# Editing a minibinder against a GIY-YIG nuclease family protein

The target is a GIY-YIG nuclease family protein from Eisenbacteria bacterium.

Target sequence: MSNIDRKARIREYKETPRPAGVYRVRNSMRGKSLIGSTIDIPSMLNRHRFQLENGLHPDKELLGDWNEIGADAFEFETLDQLEPSDKPAYDPTEDLAVLKSMWIEKLTASGETLYQQSKRYT

Starting binder: DIEREFAERLAALYSELSDQLIELTRLFPGEEDREERRSMGRRLEEQHDRAVAELEAEKRRALRAAARAS

Predicted complex (target, then binder):
Amino acid sequence: MSNIDRKARIREYKETPRPAGVYRVRNSMRGKSLIGSTIDIPSMLNRHRFQLENGLHPDKELLGDWNEIGADAFEFETLDQLEPSDKPAYDPTEDLAVLKSMWIEKLTASGETLYQQSKRYT
Amino acid sequence: DIEREFAERLAALYSELSDQLIELTRLFPGEEDREERRSMGRRLEEQHDRAVAELEAEKRRALRAAARAS
Repeated sequence: MSNIDRKARIREYKETPRPAGVYRVRNSMRGKSLIGSTIDIPSMLNRHRFQLENGLHPDKELLGDWNEIGADAFEFETLDQLEPSDKPAYDPTEDLAVLKSMWIEKLTASGETLYQQSKRYT
Repeated sequence: DIEREFAERLAALYSELSDQLIELTRLFPGEEDREERRSMGRRLEEQHDRAVAELEAEKRRALRAAARAS
């Protein structure tokens, strides 16, 4: 992508609100989930779907389950959204990590299990 | 603000990849296209990962320079 296209895309992104927060790709058949956080939930869910549909997903167990069970057993969900901030120096990284950890604790306490990628470097 | 500027740039990279994957699927939608779609998708993912790594390196340099000037 050219420098001009990148500058235009950065401007467009700033003008189009994107929900940040915590998402889940849930295997409803096995009660097992990939849970993550992101500054752009729609983009990240689209990326996960593309990776699963095309055999590129880095979590081998999740990809295996997807291929074995089929896409219809999987749900792509927003679990929580980080409240927007108009503070000048706001970086959501730590708040997203905390929010993700809270949701992981909540869901695993209720019996949900996690794919390995949920547990890495969060 | 360095942190906010780099966070916005990172988000734009994620949005860019999402748009590229959508367009790739639009151009190559069928089962007969699956291997080409997979190959091109892998290349886009690799390019994205490199761009993120370069952005993070640029952020570290900017933070180091700001700390030195203070």

All structures and outcomes here come from computation, and none from experiment.

1. The starting binder is the first template, the best design so far, on which edits are made. Its Y14, in helix 1, rests against target M44. Is predicted binding preserved, improved or reduced following Y14→D? Reduced. D14 only grazes target R47. Binder L10 loses target I39 and binder D49 loses target R47, although binder E45 and D49 gain salt bridges to target R120. A short, charged side chain probably suits the nonpolar methionine poorly.

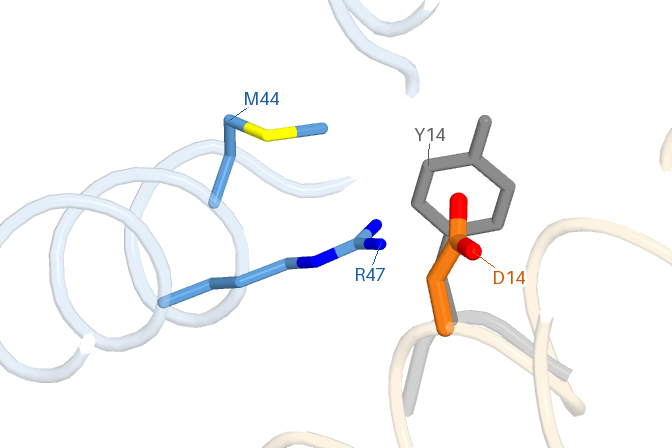
Y14→D, with the old side chain gray, the new one orange, and target M44 and R47 blue. In every panel, a dashed line is a polar contact in that particular model; only those that persist from model to model count as bonds in the text.

2. Binder L17 in helix 1 lies against target R47, while R37 in helix 2 touches target F50 and hydrogen-bonds to N54. How would L17→Q with R37→M change engagement? The pair greatly weakens predicted engagement, leaving no reliable placement for the binder. Lost nonpolar contact or a lost hydrogen bond could be responsible, but neither edit is isolated.

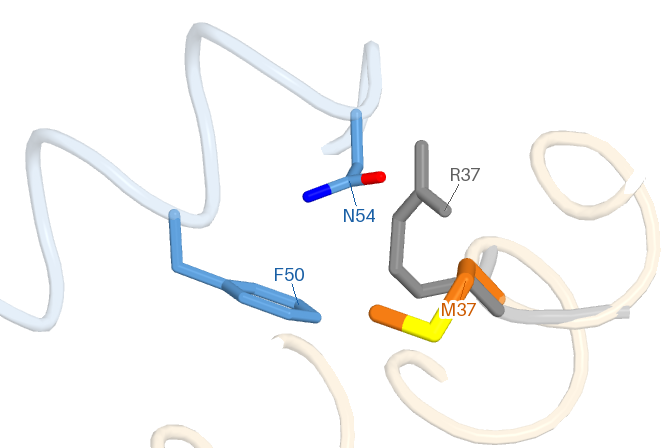
R37→M beside target F50 and N54, with the variant laid onto the template's pose.

3. Binder R42, in helix 2, leans on target L56. Is R42→A something I'd regret ordering? Not really; predicted binding is about the same. Alanine hardly reaches L56, which suggests this contact contributes little. The template stays, as it does after any tie or loss.

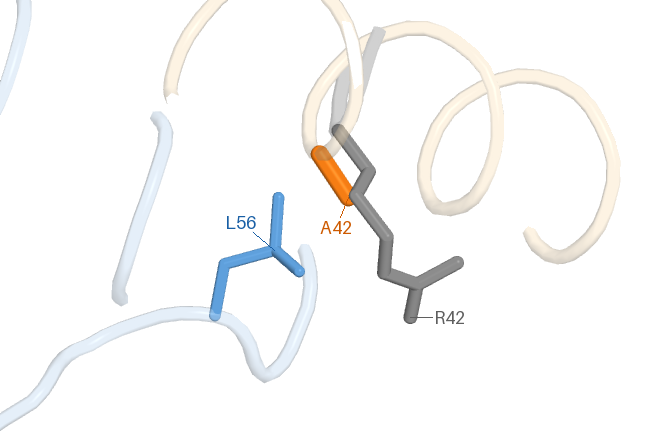
R42→A beside target L56.

4. Binder D19, in helix 1, forms a salt bridge with target R9. The edit D19→G would impair recognition: true? True, modelled recognition is impaired. Glycine keeps no steady target contact. The likely cost is the lost charge pair, perhaps compounded by glycine's tendency to loosen helices.

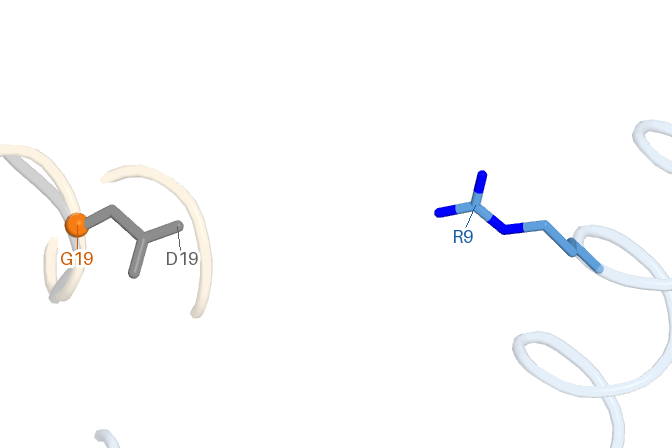
D19→G beside target R9.

5. In binder helix 1, L10 touches target I39, and S18 sits against target S43 and hydrogen-bonds to N46. Is binding preserved, improved or reduced following L10→Y and S18→L? Sharply reduced, in the prediction, with no trustworthy bound arrangement. Both edits add bulk and leucine lacks serine's hydroxyl, so crowding or lost hydrogen bonding is plausible, though the blame cannot be divided.

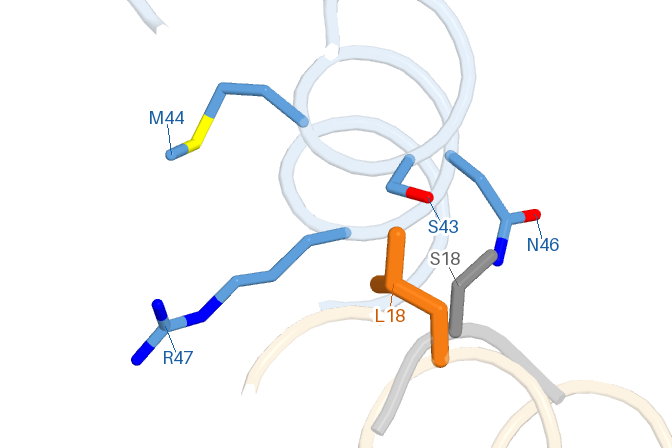
S18→L near target S43, M44, N46 and R47, with the variant laid onto the template's pose.

6. The template still has Y14 against target M44. How would Y14→L change engagement? It strengthens predicted engagement, and this design becomes the template. Leucine keeps M44 and adds target D40 and S43. A medium-sized nonpolar side chain seems to fit here better than either a large ring or a short acid.

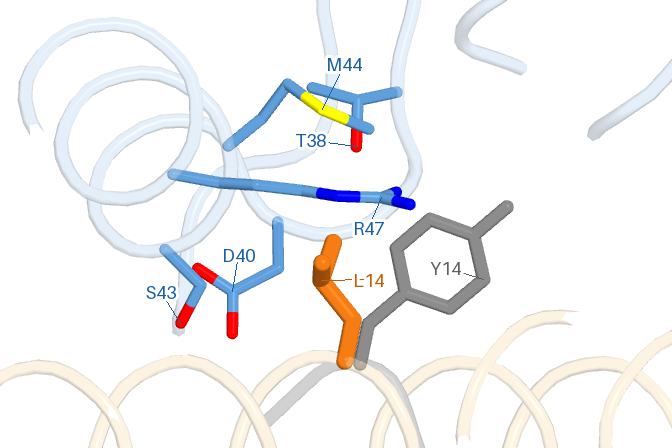
Y14→L among target T38, D40, S43, M44 and R47.

7. Binder L14 now meets target D40, S43 and M44, and binder R42 meets target L56. Would I regret ordering L14→I with R42→L? Not really; expected binding is essentially unchanged. I14 shifts to target I39 and D40, L42 keeps target L56, and binder A11 loses target I39. The exchanges appear to balance.

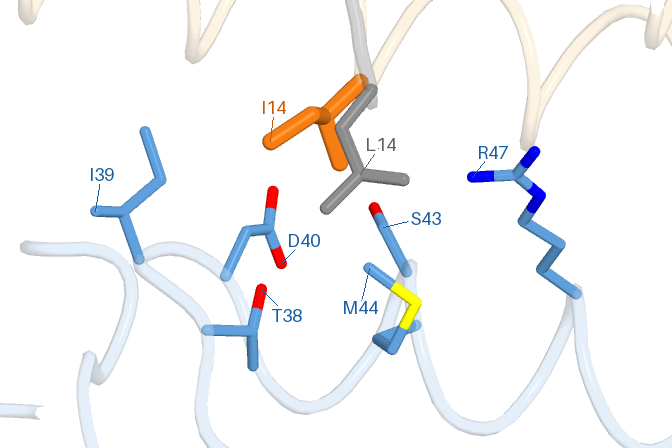
L14→I near target I39, D40, S43 and M44.

8. Binder S15 in helix 1 skims target R18, D40 and S43, while D49 in helix 2 forms salt bridges with target R47 and R120. Together, S15→A and D49→E would impair recognition: true? Not true; computed recognition stays steady. A15 remains marginal, and E49 pairs with R47 alone. Keeping an acid near R47 may be enough.

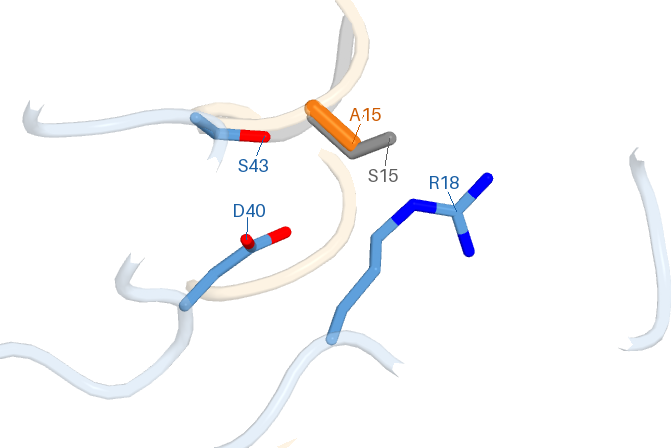
S15→A near target R18, D40 and S43.

9. Binder L14 still contacts target D40, S43 and M44. Is binding preserved, improved or reduced following L14→I alone? Preserved, as modelled. Isoleucine again settles against target I39 and D40, so the site apparently accepts either aliphatic shape. The template keeps leucine.

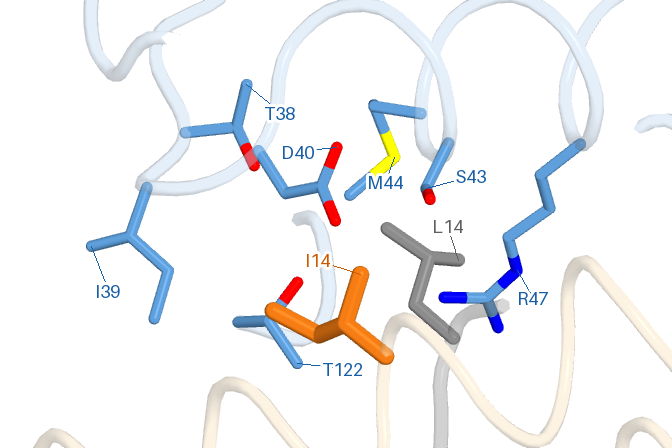
L14→I alone, near target I39, D40, S43, M44 and T122.

10. Binder L14 occupies that same patch, while R34 in helix 2 hydrogen-bonds to the backbone of target E53 and touches N54. How would L14→T with R34→H change engagement? They weaken predicted engagement. T14 merely brushes target D40 and S43, and H34 keeps N54 without the E53 bond. Binder D1 also loses its contact with target P88 and its bond to A89. A smaller, more polar residue at 14 is a plausible cause, but either edit could contribute.

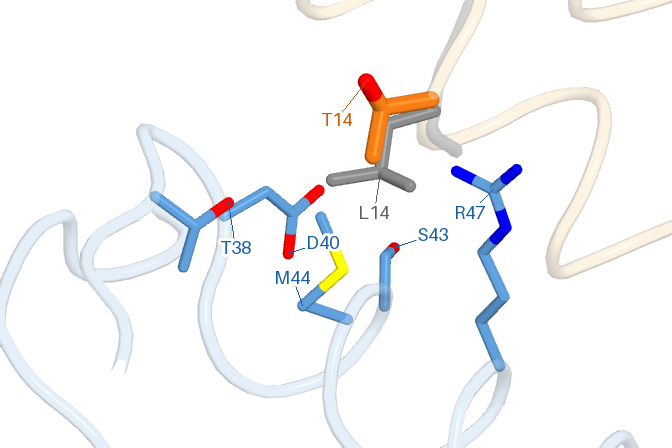
L14→T near target D40, S43 and M44.

11. In binder helix 1, S15 scarcely reaches target R18, D40 and S43, and I22 rests on target N46. Are S15→I and I22→N edits I'd regret ordering? No, they improve predicted binding, and both join L14 in the template. I15 presses against D40, and N22 hydrogen-bonds to N46. Fuller packing and an amide partner for an amide may both help, though neither edit is tested alone.

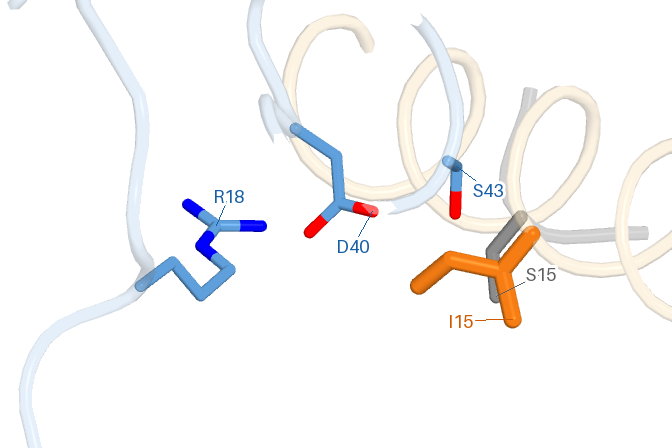
S15→I near target R18, D40 and S43.

12. Binder R4 in helix 1 hydrogen-bonds to the target backbone at S85 and K87. Binder R38 in helix 2 does likewise at N54 and touches L56. Making R4→G and R38→Y would impair recognition: true? Not true; predicted recognition holds steady. G4 skims target A89, Y90 and D91, and Y38 lies on target G55 and L56. Binder D1, E3 and A7 also lose contacts. Either these interactions matter little or tyrosine compensates.

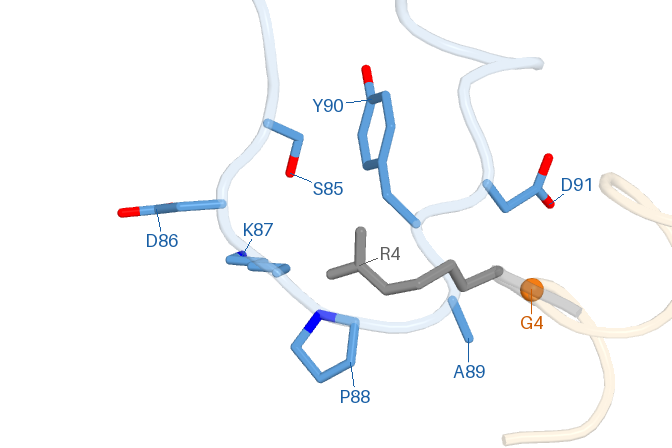
R4→G beside the target loop from S85 to D91.

13. Binder A7, in helix 1, touches target P92. Is binding preserved, improved or reduced following A7→L? Predicted binding is preserved. Leucine reaches target I39 as well as P92, but binder E3, R4 and L14 lose contacts with target A89, S85 and D40, respectively. The losses may cancel the gain.

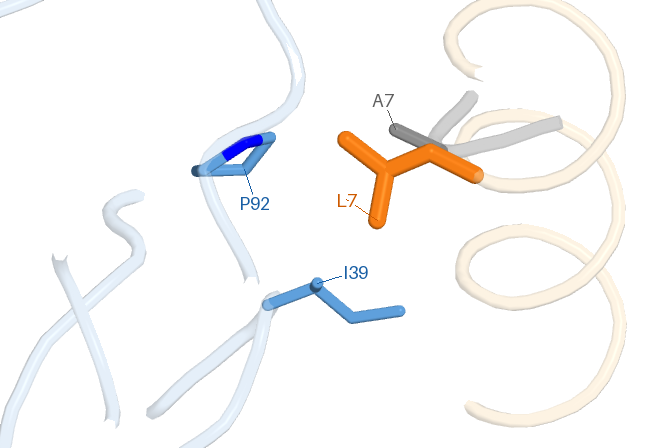
A7→L near target I39 and P92.

14. Binder T25, in helix 1, only just reaches target F50. How would T25→W change engagement? It leaves computed engagement about the same. Tryptophan lies against target F50 and E53, and the contacts do not explain why this brings no benefit.

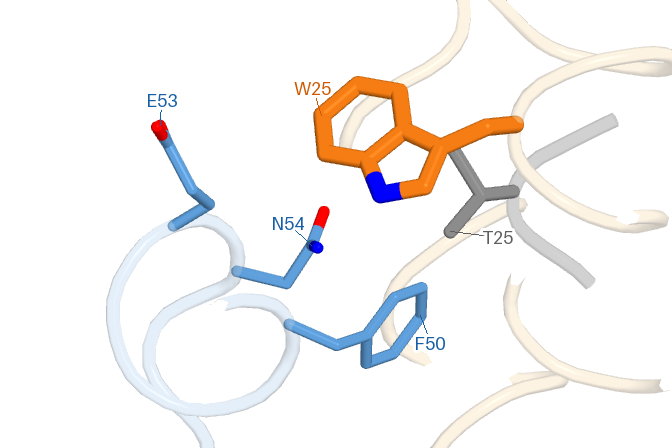
T25→W near target F50, E53 and N54.

15. Binder G41, in helix 2, makes glancing contact with target F50 and L56. Is G41→K something I'd regret ordering? Probably; predicted binding gets worse. The binder sits differently, and K41 finds no consistent partner. Glycine may allow a close approach that a long, charged side chain prevents.

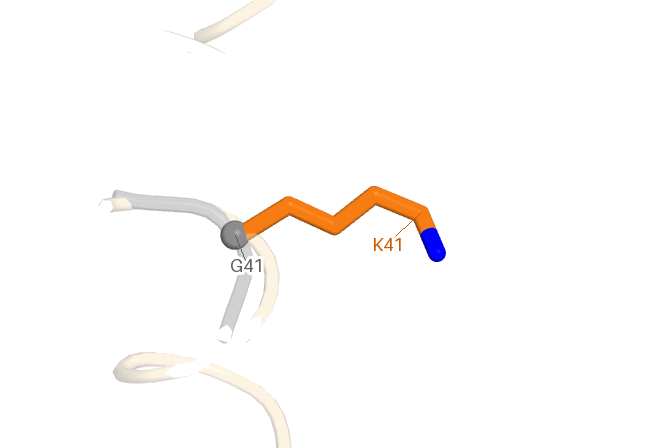
G41→K, with the old binder laid onto the new pose and no target residue near enough to draw.

16. Binder E3 in helix 1 touches target A89 and the like-charged D91, while binder R37 contacts target F50 and hydrogen-bonds to N54. Combining E3→Y and R37→I would impair recognition: true? Not true; modelled recognition stays steady. Y3 lies along target A89, Y90 and D91, and I37 keeps only F50. Binder D1, R4 and A7 lose contacts. Relief of charge repulsion may offset the losses, or the bond to N54 may be dispensable.

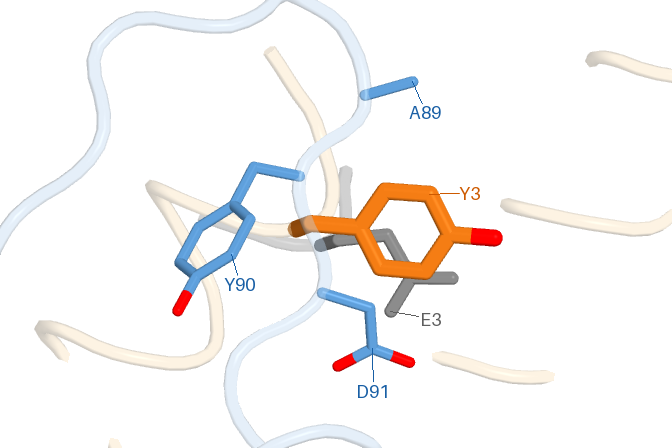
E3→Y beside target A89, Y90 and D91.

The best design is design 11, which carries Y14→L, S15→I and I22→N. It has a confidently modelled interface and is predicted to bind far better than the starting binder.

Final sequence: DIEREFAERLAALLIELSDQLNELTRLFPGEEDREERRSMGRRLEEQHDRAVAELEAEKRRALRAAARAS

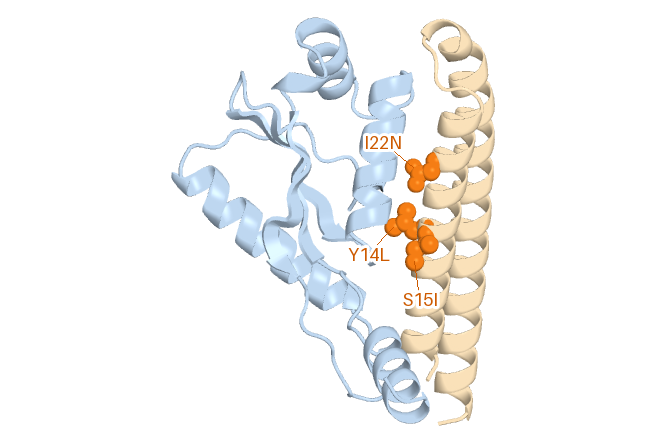
The final complex, with the target pale blue, the binder pale orange, and the side chains that differ from the start as orange spheres.

Against this target, the predictions favor leucine or isoleucine at binder position 14, facing the target patch from I39 to M44. They also favor nonpolar I15 against target D40 together with polar N22 at target N46. The rest of helix 1 supplies a small hydrogen-bonding S18 for target N46, and leucines at 10, 17, 21 and 24 that cover target I39, R47 and F50. Helix 2 offers arginines to the target stretch from F50 to L56, and the acids E45 and D49 to target R47. The roles of binder L21, L24 and E45 rest on modelled contacts alone.

The predictions disfavor aspartate at binder position 14, glycine at 19 and lysine at 41, along with the pairs Q17 with M37, Y10 with L18, and T14 with H34. They tolerate the edits tried at 3, 4, 7, 25, 38, 42 and 49, but added bulk at these positions brings no clear predicted gain.